# Editing a nanobody against holo-[acyl-carrier-protein] synthase

A lone tryptophan, the only one in the target, sits in a loop of the binding site, among helices and a strand that carry both greasy and charged side chains. The target is holo-[acyl-carrier-protein] synthase from a Gemmatimonadales bacterium, and the binder is a nanobody.

Target sequence: MVSSVTLIGVGIDLIDLERVRTLLARKGEQAMTRFFSAGERDYLATRPDATGHAAARIAAKEAVYKAMQALDGARAIGWREIEVSRDGEGKPAIALHGLAARLSDESGGLRIQVSLTHSATSAGAIAIVEAP

Starting nanobody: EVQLVESGGGLVQPGGSLRLSCAASGYTVSRRYNGWYRQAPGKGREFVAAIELLGDTEYADSVKGRFTISRDNSKNTVYLQMNSLRAEDTAVYYCAAEYYFSGQSTYWGQGTQVTVSS

Predicted structure:
Amino acid sequence: MVSSVTLIGVGIDLIDLERVRTLLARKGEQAMTRFFSAGERDYLATRPDATGHAAARIAAKEAVYKAMQALDGARAIGWREIEVSRDGEGKPAIALHGLAARLSDESGGLRIQVSLTHSATSAGAIAIVEAP
Amino acid sequence: EVQLVESGGGLVQPGGSLRLSCAASGYTVSRRYNGWYRQAPGKGREFVAAIELLGDTEYADSVKGRFTISRDNSKNTVYLQMNSLRAEDTAVYYCAAEYYFSGQSTYWGQGTQVTVSS
């Protein structure tokens, strides 16, 4: 049961896997280092379907980004400042860095929940961002 | 809601320069594929320049070396610097934006007129 919280925002994003595949084929390491932390890159390197997992993570970053836009200054949040990590049960979770972390601290510590999915052709994510 | 507003067009002599601006709202320019297109009287809309979300640029052959696309993330604005203008550059210039990863419909501005005439 969720106690009293303030809803900051909800974000959703849907991505075409082919566009991610095209970007990675053309820009490889540049794209990987622009979008992903070292930890994210290590995780993706272990995956047989790296494109699907990469796309889902880009979608999650965008969904969280959208959900945070009610916060003053959030427009400047970068791709790597929203890291898709794993919790103690191995489920996707969000770790914030840089400006995103500072905005979270200023709001009393944001609670972020995400759900990620992908098919053969698409990846998507939803994010819910709350303040205590 | 995405909204794109062009400005900076006008009348200029051959060899002159203009800088076009595209002020964006409802999206962040650094997270989108942004482009400039133009349409001369009696012709179809043609590609001029683009800046993709990683910052790489692309130009039509007819404008390479004369035009420069850039963006200012703090002002959420995309620019087209046009140097060494020629009569053939006369057109209405449109800015455009696309969320690269989804292939959604391109958003267009209203256009700004550039006229190169002596």

All structures and binding effects here are computed, not measured. Numbering runs sequentially along each chain, and edits always refer to the binder.

## 1. Mutant E52D/L53I

What happens when E52D/L53I shortens an acid and reshapes a leucine in CDR2?

Predicted affinity rises, and both edits are kept. E52 only grazes target K27, whereas D52 forms a salt bridge with it. I53 rests against target F35, as the leucine does. The new charge pair is a plausible cause, though neither edit is tested alone.

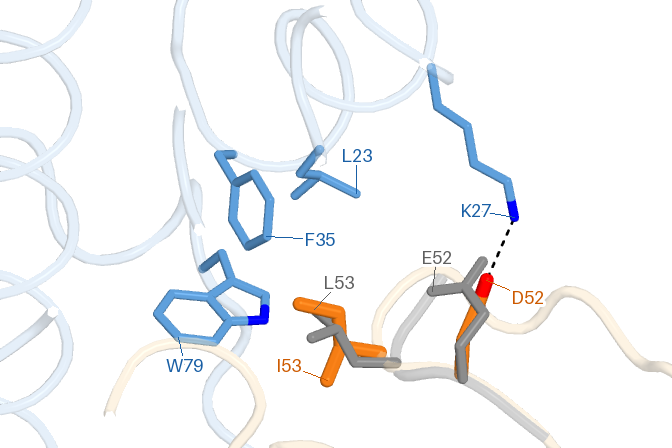
E52D/L53I near target K27 and F35, with old side chains gray, new ones orange and target residues blue. The close-ups each come from a single predicted structure, whose polar contacts are dashed; only those that persist from model to model count as bonds in the text.

## 2. Mutant T28F/I53M

How does T28F/I53M fare, with a ring in CDR1 and a flexible chain in CDR2?

Predicted affinity is about level, so neither edit is kept. F28 reaches target Q69 but gives up threonine's hydrogen bond to target Y65. Position 53 trades target F35 for W79. The gains and losses may cancel.

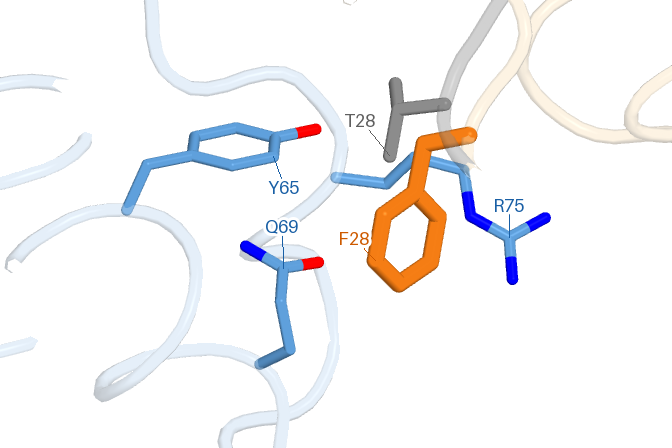
T28F beside target Y65, Q69 and R75.

## 3. Mutant Y100G/S102G

What if Y100G/S102G removes two CDR3 side chains?

Predicted affinity falls sharply, and the mutant cannot be placed reliably. In the best design so far, Y100 lies against target R19 and L23 and hydrogen-bonds to their backbones, while S102 makes little contact. Losing the ring probably matters, and the glycines may also loosen the loop.

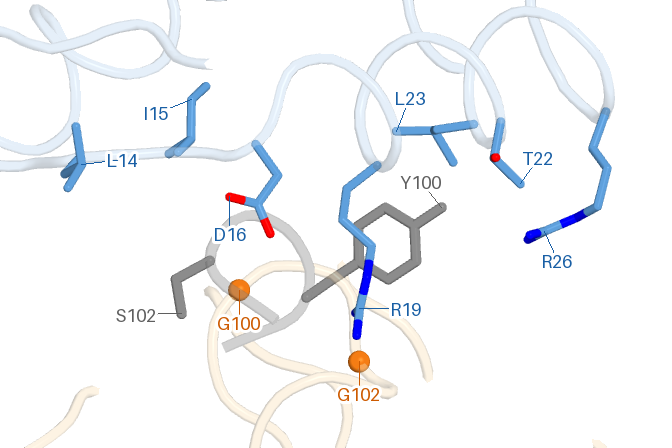
Y100G/S102G laid onto the earlier pose, near target D16, R19 and L23.

## 4. Mutant Y100W/S102H

What if Y100W/S102H enlarges those side chains?

This pair is expected to hurt. W100 still meets target L23 but lacks tyrosine's hydrogen bonds and its packing with target R19, and H102 merely brushes target L14. Binder Y99 also loses target D13 and I15, which suggests that the added bulk unsettles the loop.

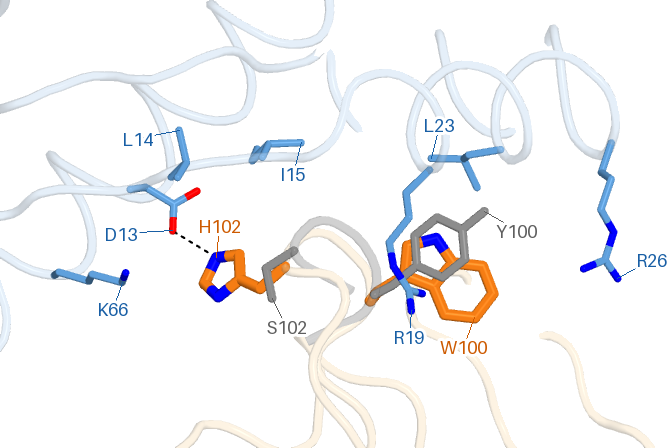
Y100W/S102H with target L14, R19 and L23.

## 5. Mutant R31I/S102L

What follows when R31I/S102L makes a position in CDR1 and another in CDR3 hydrophobic?

Predicted affinity falls steeply, with no dependable pose. R31 forms a salt bridge with target E62, lies against target Y65 and W79, and hydrogen-bonds to the backbone of target I77. Isoleucine lacks the reach and charge for this, a likely explanation, although S102L may contribute.

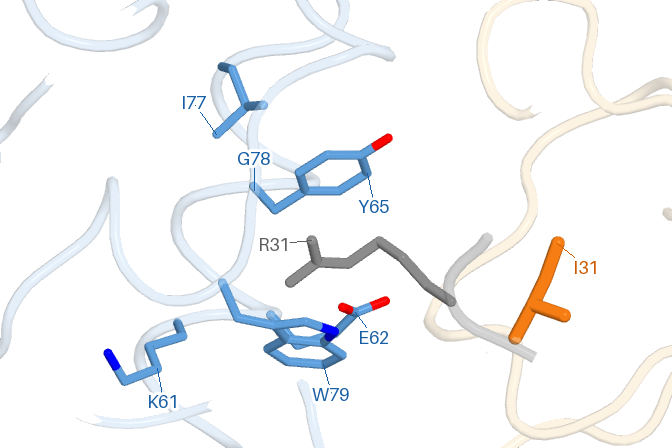
R31I laid onto the earlier pose, among target E62, Y65, I77 and W79.

## 6. Mutant G103Q

Does adding a polar side chain to CDR3 with G103Q matter?

Predicted affinity hardly moves, and glycine stays. G103 skims target D16 and R19, while Q103 settles against that aspartate. Elsewhere, binder D56 loses its hydrogen bond to target Q30. The added contact seems to bring no net benefit.

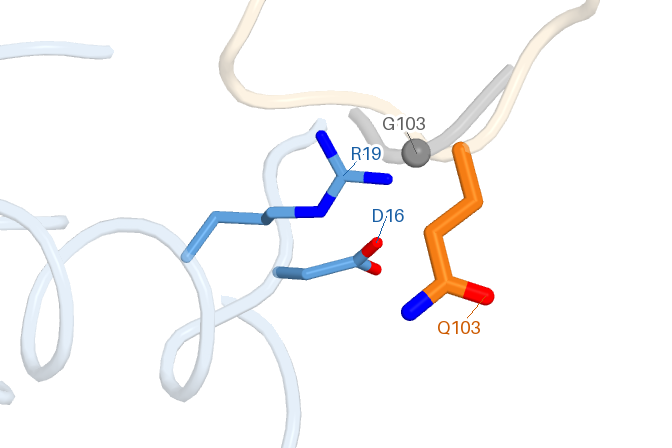
G103Q beside target D16 and R19.

## 7. Mutant T28L/D56S

What does T28L/D56S do by removing a CDR1 hydroxyl and a CDR2 charge?

Together the edits are expected to hurt. L28 keeps contact with target R75 but loses target Y65. S56 offers target K27 a hydrogen bond in place of a salt bridge, and binder D52 loses its own bridge to that lysine. Either region could account for the result.

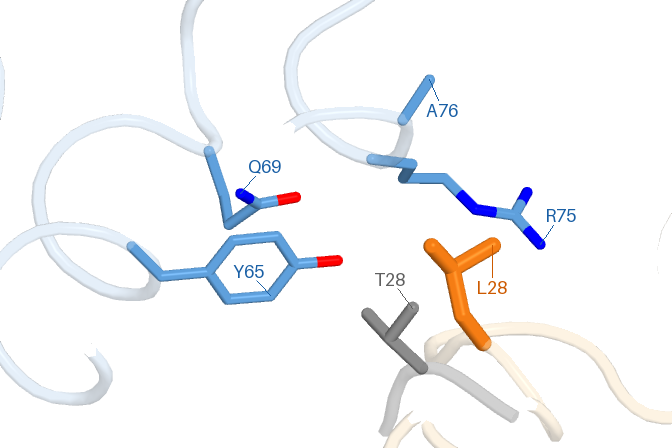
T28L with target Y65, Q69 and R75.

## 8. Mutant D56W

How does a large aromatic ring fare in CDR2 with D56W alone?

Predicted affinity falls. W56 lies against target K27 and Q30 and preserves a hydrogen bond to the glutamine, but it cannot form the salt bridge. This isolated edit suggests that an acid beside the lysine is worth more than extra packing.

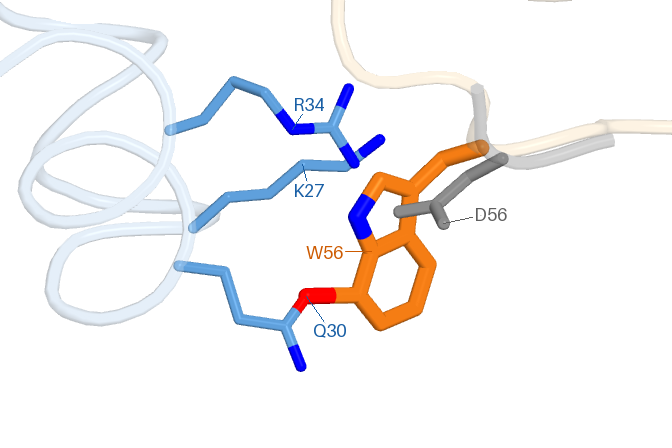
D56W near target K27, Q30 and R34.

## 9. Mutant G103P

What happens when G103P puts proline into CDR3?

The edit is expected to help and joins the best design so far. P103 presses against target R19, which glycine scarcely reaches. Elsewhere, binder R32 gains a salt bridge with target D13 as binder Y99 loses its hydrogen bond there. Proline restricts the backbone, so it may also hold the loop in a useful shape.

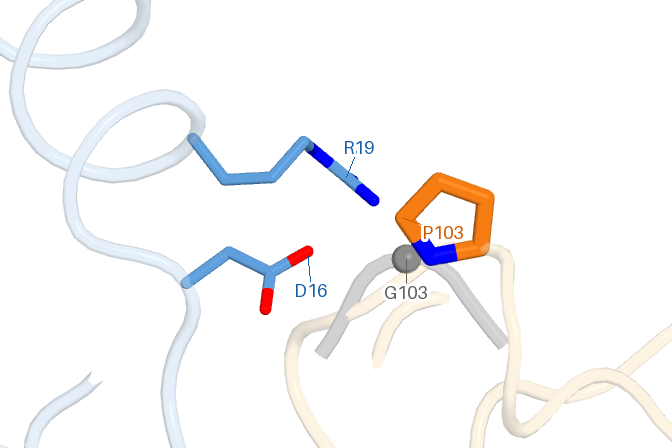
G103P beside target D16 and R19.

## 10. Mutant R32P/D52T

What about a CDR1 proline combined with a CDR2 threonine, R32P/D52T?

Predicted affinity falls a long way, and no trustworthy pose emerges. The edits remove the charges that pair R32 with target D13 and E62, and D52 with target K27. Proline may also distort CDR1, so the result does not show that either charge is essential.

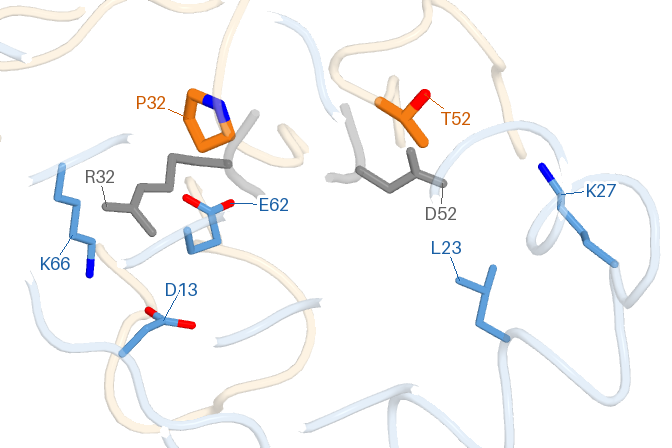
R32P/D52T with target D13, K27 and E62.

## 11. Mutant D52W/D56N

How does CDR2 respond when D52W/D56N neutralizes two acids?

The change is expected to hurt badly, and the mutant's placement is uncertain. Before the edits, both aspartates pair with target K27, and D56 also pairs with target R34. This basic patch probably favors negative charge, though tryptophan's bulk could interfere too.

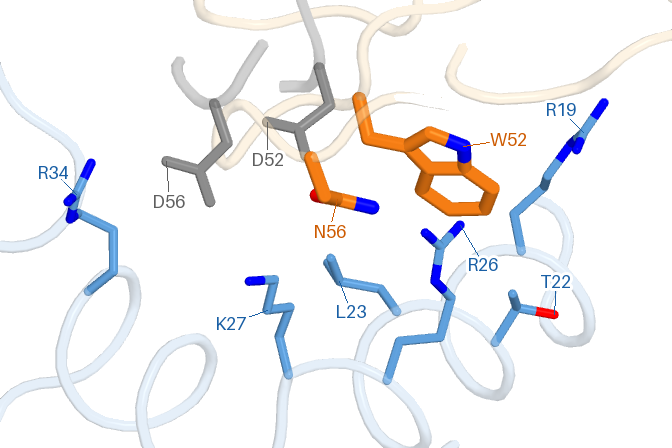
D52W/D56N near target K27 and R34.

## 12. Mutant T28S/Y33I

What comes of trimming two CDR1 side chains with T28S/Y33I?

Predicted affinity rises, and both edits carry forward. S28 touches target Y65 and R75 more lightly than threonine does, and I33 gives up tyrosine's faint contact with target R19, so the local contacts do not explain the gain. It may come from a shift in pose, which lets the backbones of binder S30 and I53 hydrogen-bond to target R34.

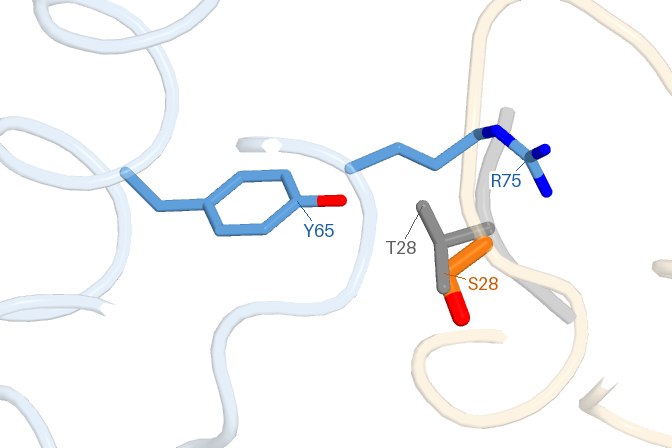
T28S near target Y65 and R75, with the old binder laid onto the new pose.

## 13. Mutant V29I/R32Y/E98Q

What if V29I/R32Y/E98Q enlarges a CDR1 valine and removes a charge each from CDR1 and CDR3?

The trio is expected to help and is kept. Salt bridges from R32 to target E62 and from E98 to target R19 disappear, and position 29 has no lasting target contact either way. Binder Y27, however, now leans on target K66 and Q69. CDR1 may be seated better, but no single edit can take the credit.

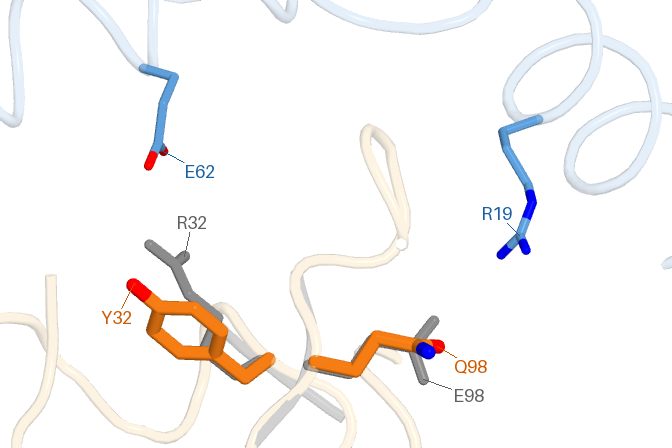
R32Y/E98Q with target R19 and E62.

## 14. Mutant S28T/I53L/P103G

What happens when S28T/I53L/P103G restores a starting residue in each CDR?

Predicted affinity falls sharply. L53 keeps isoleucine's contacts and T28 lies against target Y65, but G103 loses proline's packing with target R19. Binder Y27 also leaves target Y65, K66 and Q69. Both losses may contribute.

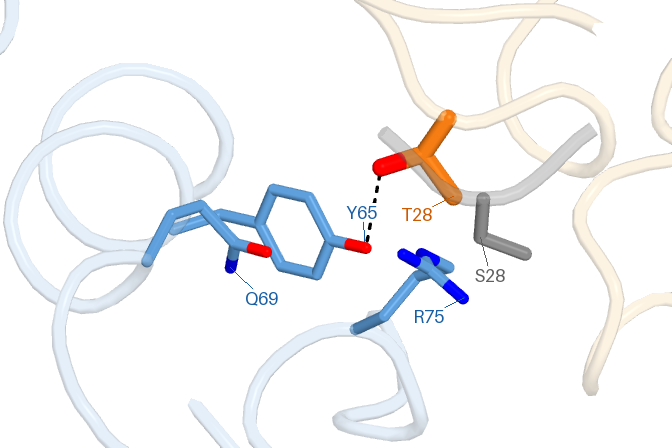
S28T beside target Y65, Q69 and R75.

## 15. Mutant Y100V

How does a small branched side chain fare in CDR3 with Y100V?

This edit is expected to hurt greatly. V100 retains the hydrogen bond from its own backbone to target R19, but loses the packing with target R19 and L23 and the hydrogen bonds to their backbones. Given the glycine and tryptophan mutants, this spot appears to need tyrosine's particular ring and hydroxyl.

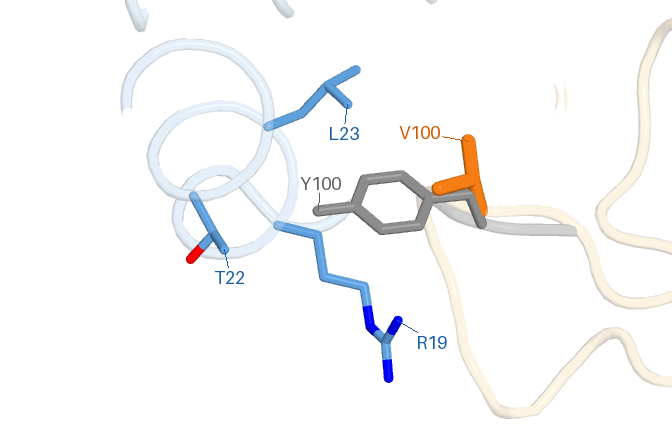
Y100V with target R19, T22 and L23.

## 16. Mutant S28W/P103D

What results when S28W/P103D adds bulk to CDR1 and an acid to CDR3?

Predicted affinity falls steeply. W28 lies against target Y65 and R75, and D103 replaces proline's packing with a salt bridge to target R19. Yet binder Y27 again loses target Y65, K66 and Q69. Losing those contacts or the proline may outweigh the additions.

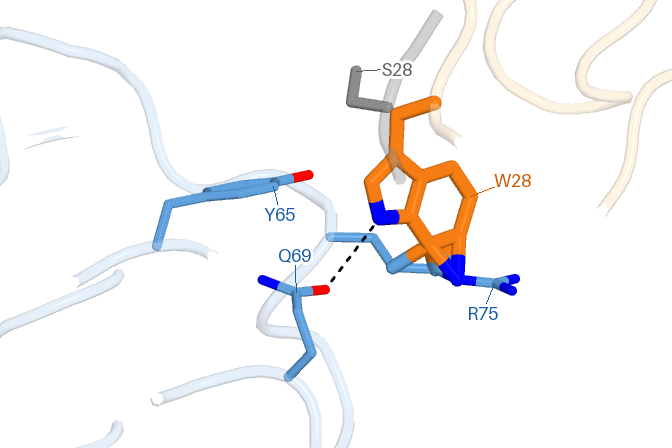
S28W beside target Y65, Q69 and R75.

## The resulting design and what the target favors

The best design overall is mutant 13, which carries T28S/V29I/R32Y/Y33I/E52D/L53I/E98Q/G103P. Its predicted affinity is far above the starting design's, and its interface is modelled with confidence.

Final nanobody: EVQLVESGGGLVQPGGSLRLSCAASGYSISRYINGWYRQAPGKGREFVAAIDILGDTEYADSVKGRFTISRDNSKNTVYLQMNSLRAEDTAVYYCAAQYYFSPQSTYWGQGTQVTVSS

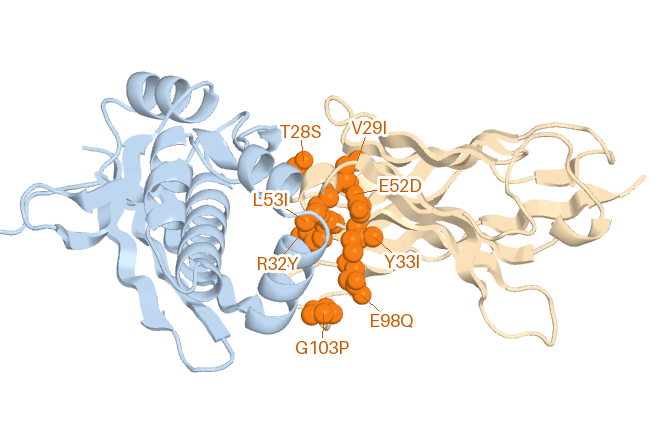
The final complex, with the target pale blue, the binder pale orange and side chains that differ from the start as orange spheres.

In CDR3, the predictions favor tyrosine at 100 against target R19 and L23, and proline at 103 against the same arginine, both supported by single edits. Binder F101 fills a hydrophobic patch of target I15, V20, L23, F35 and I58, and binder Y99 meets target D13, though neither is varied.

In CDR2, they favor aspartates at 52 and 56 facing target K27, with the clearest evidence at 56. Between them, hydrophobic I53 meets target F35 and L54 covers the adjoining helix.

In CDR1, they appear to favor arginine at 31, reaching target E62 and W79, and a small serine at 28 in a loop that lets Y27 lie on target Y65, K66 and Q69. These preferences rest on combined edits.

The predictions argue against replacing Y100, neutralizing the CDR2 aspartates or dislodging Y27. They also caution against adding bulk or charge simply to gain a contact, since a mutant can gain a salt bridge and lose predicted affinity, or shed salt bridges and improve.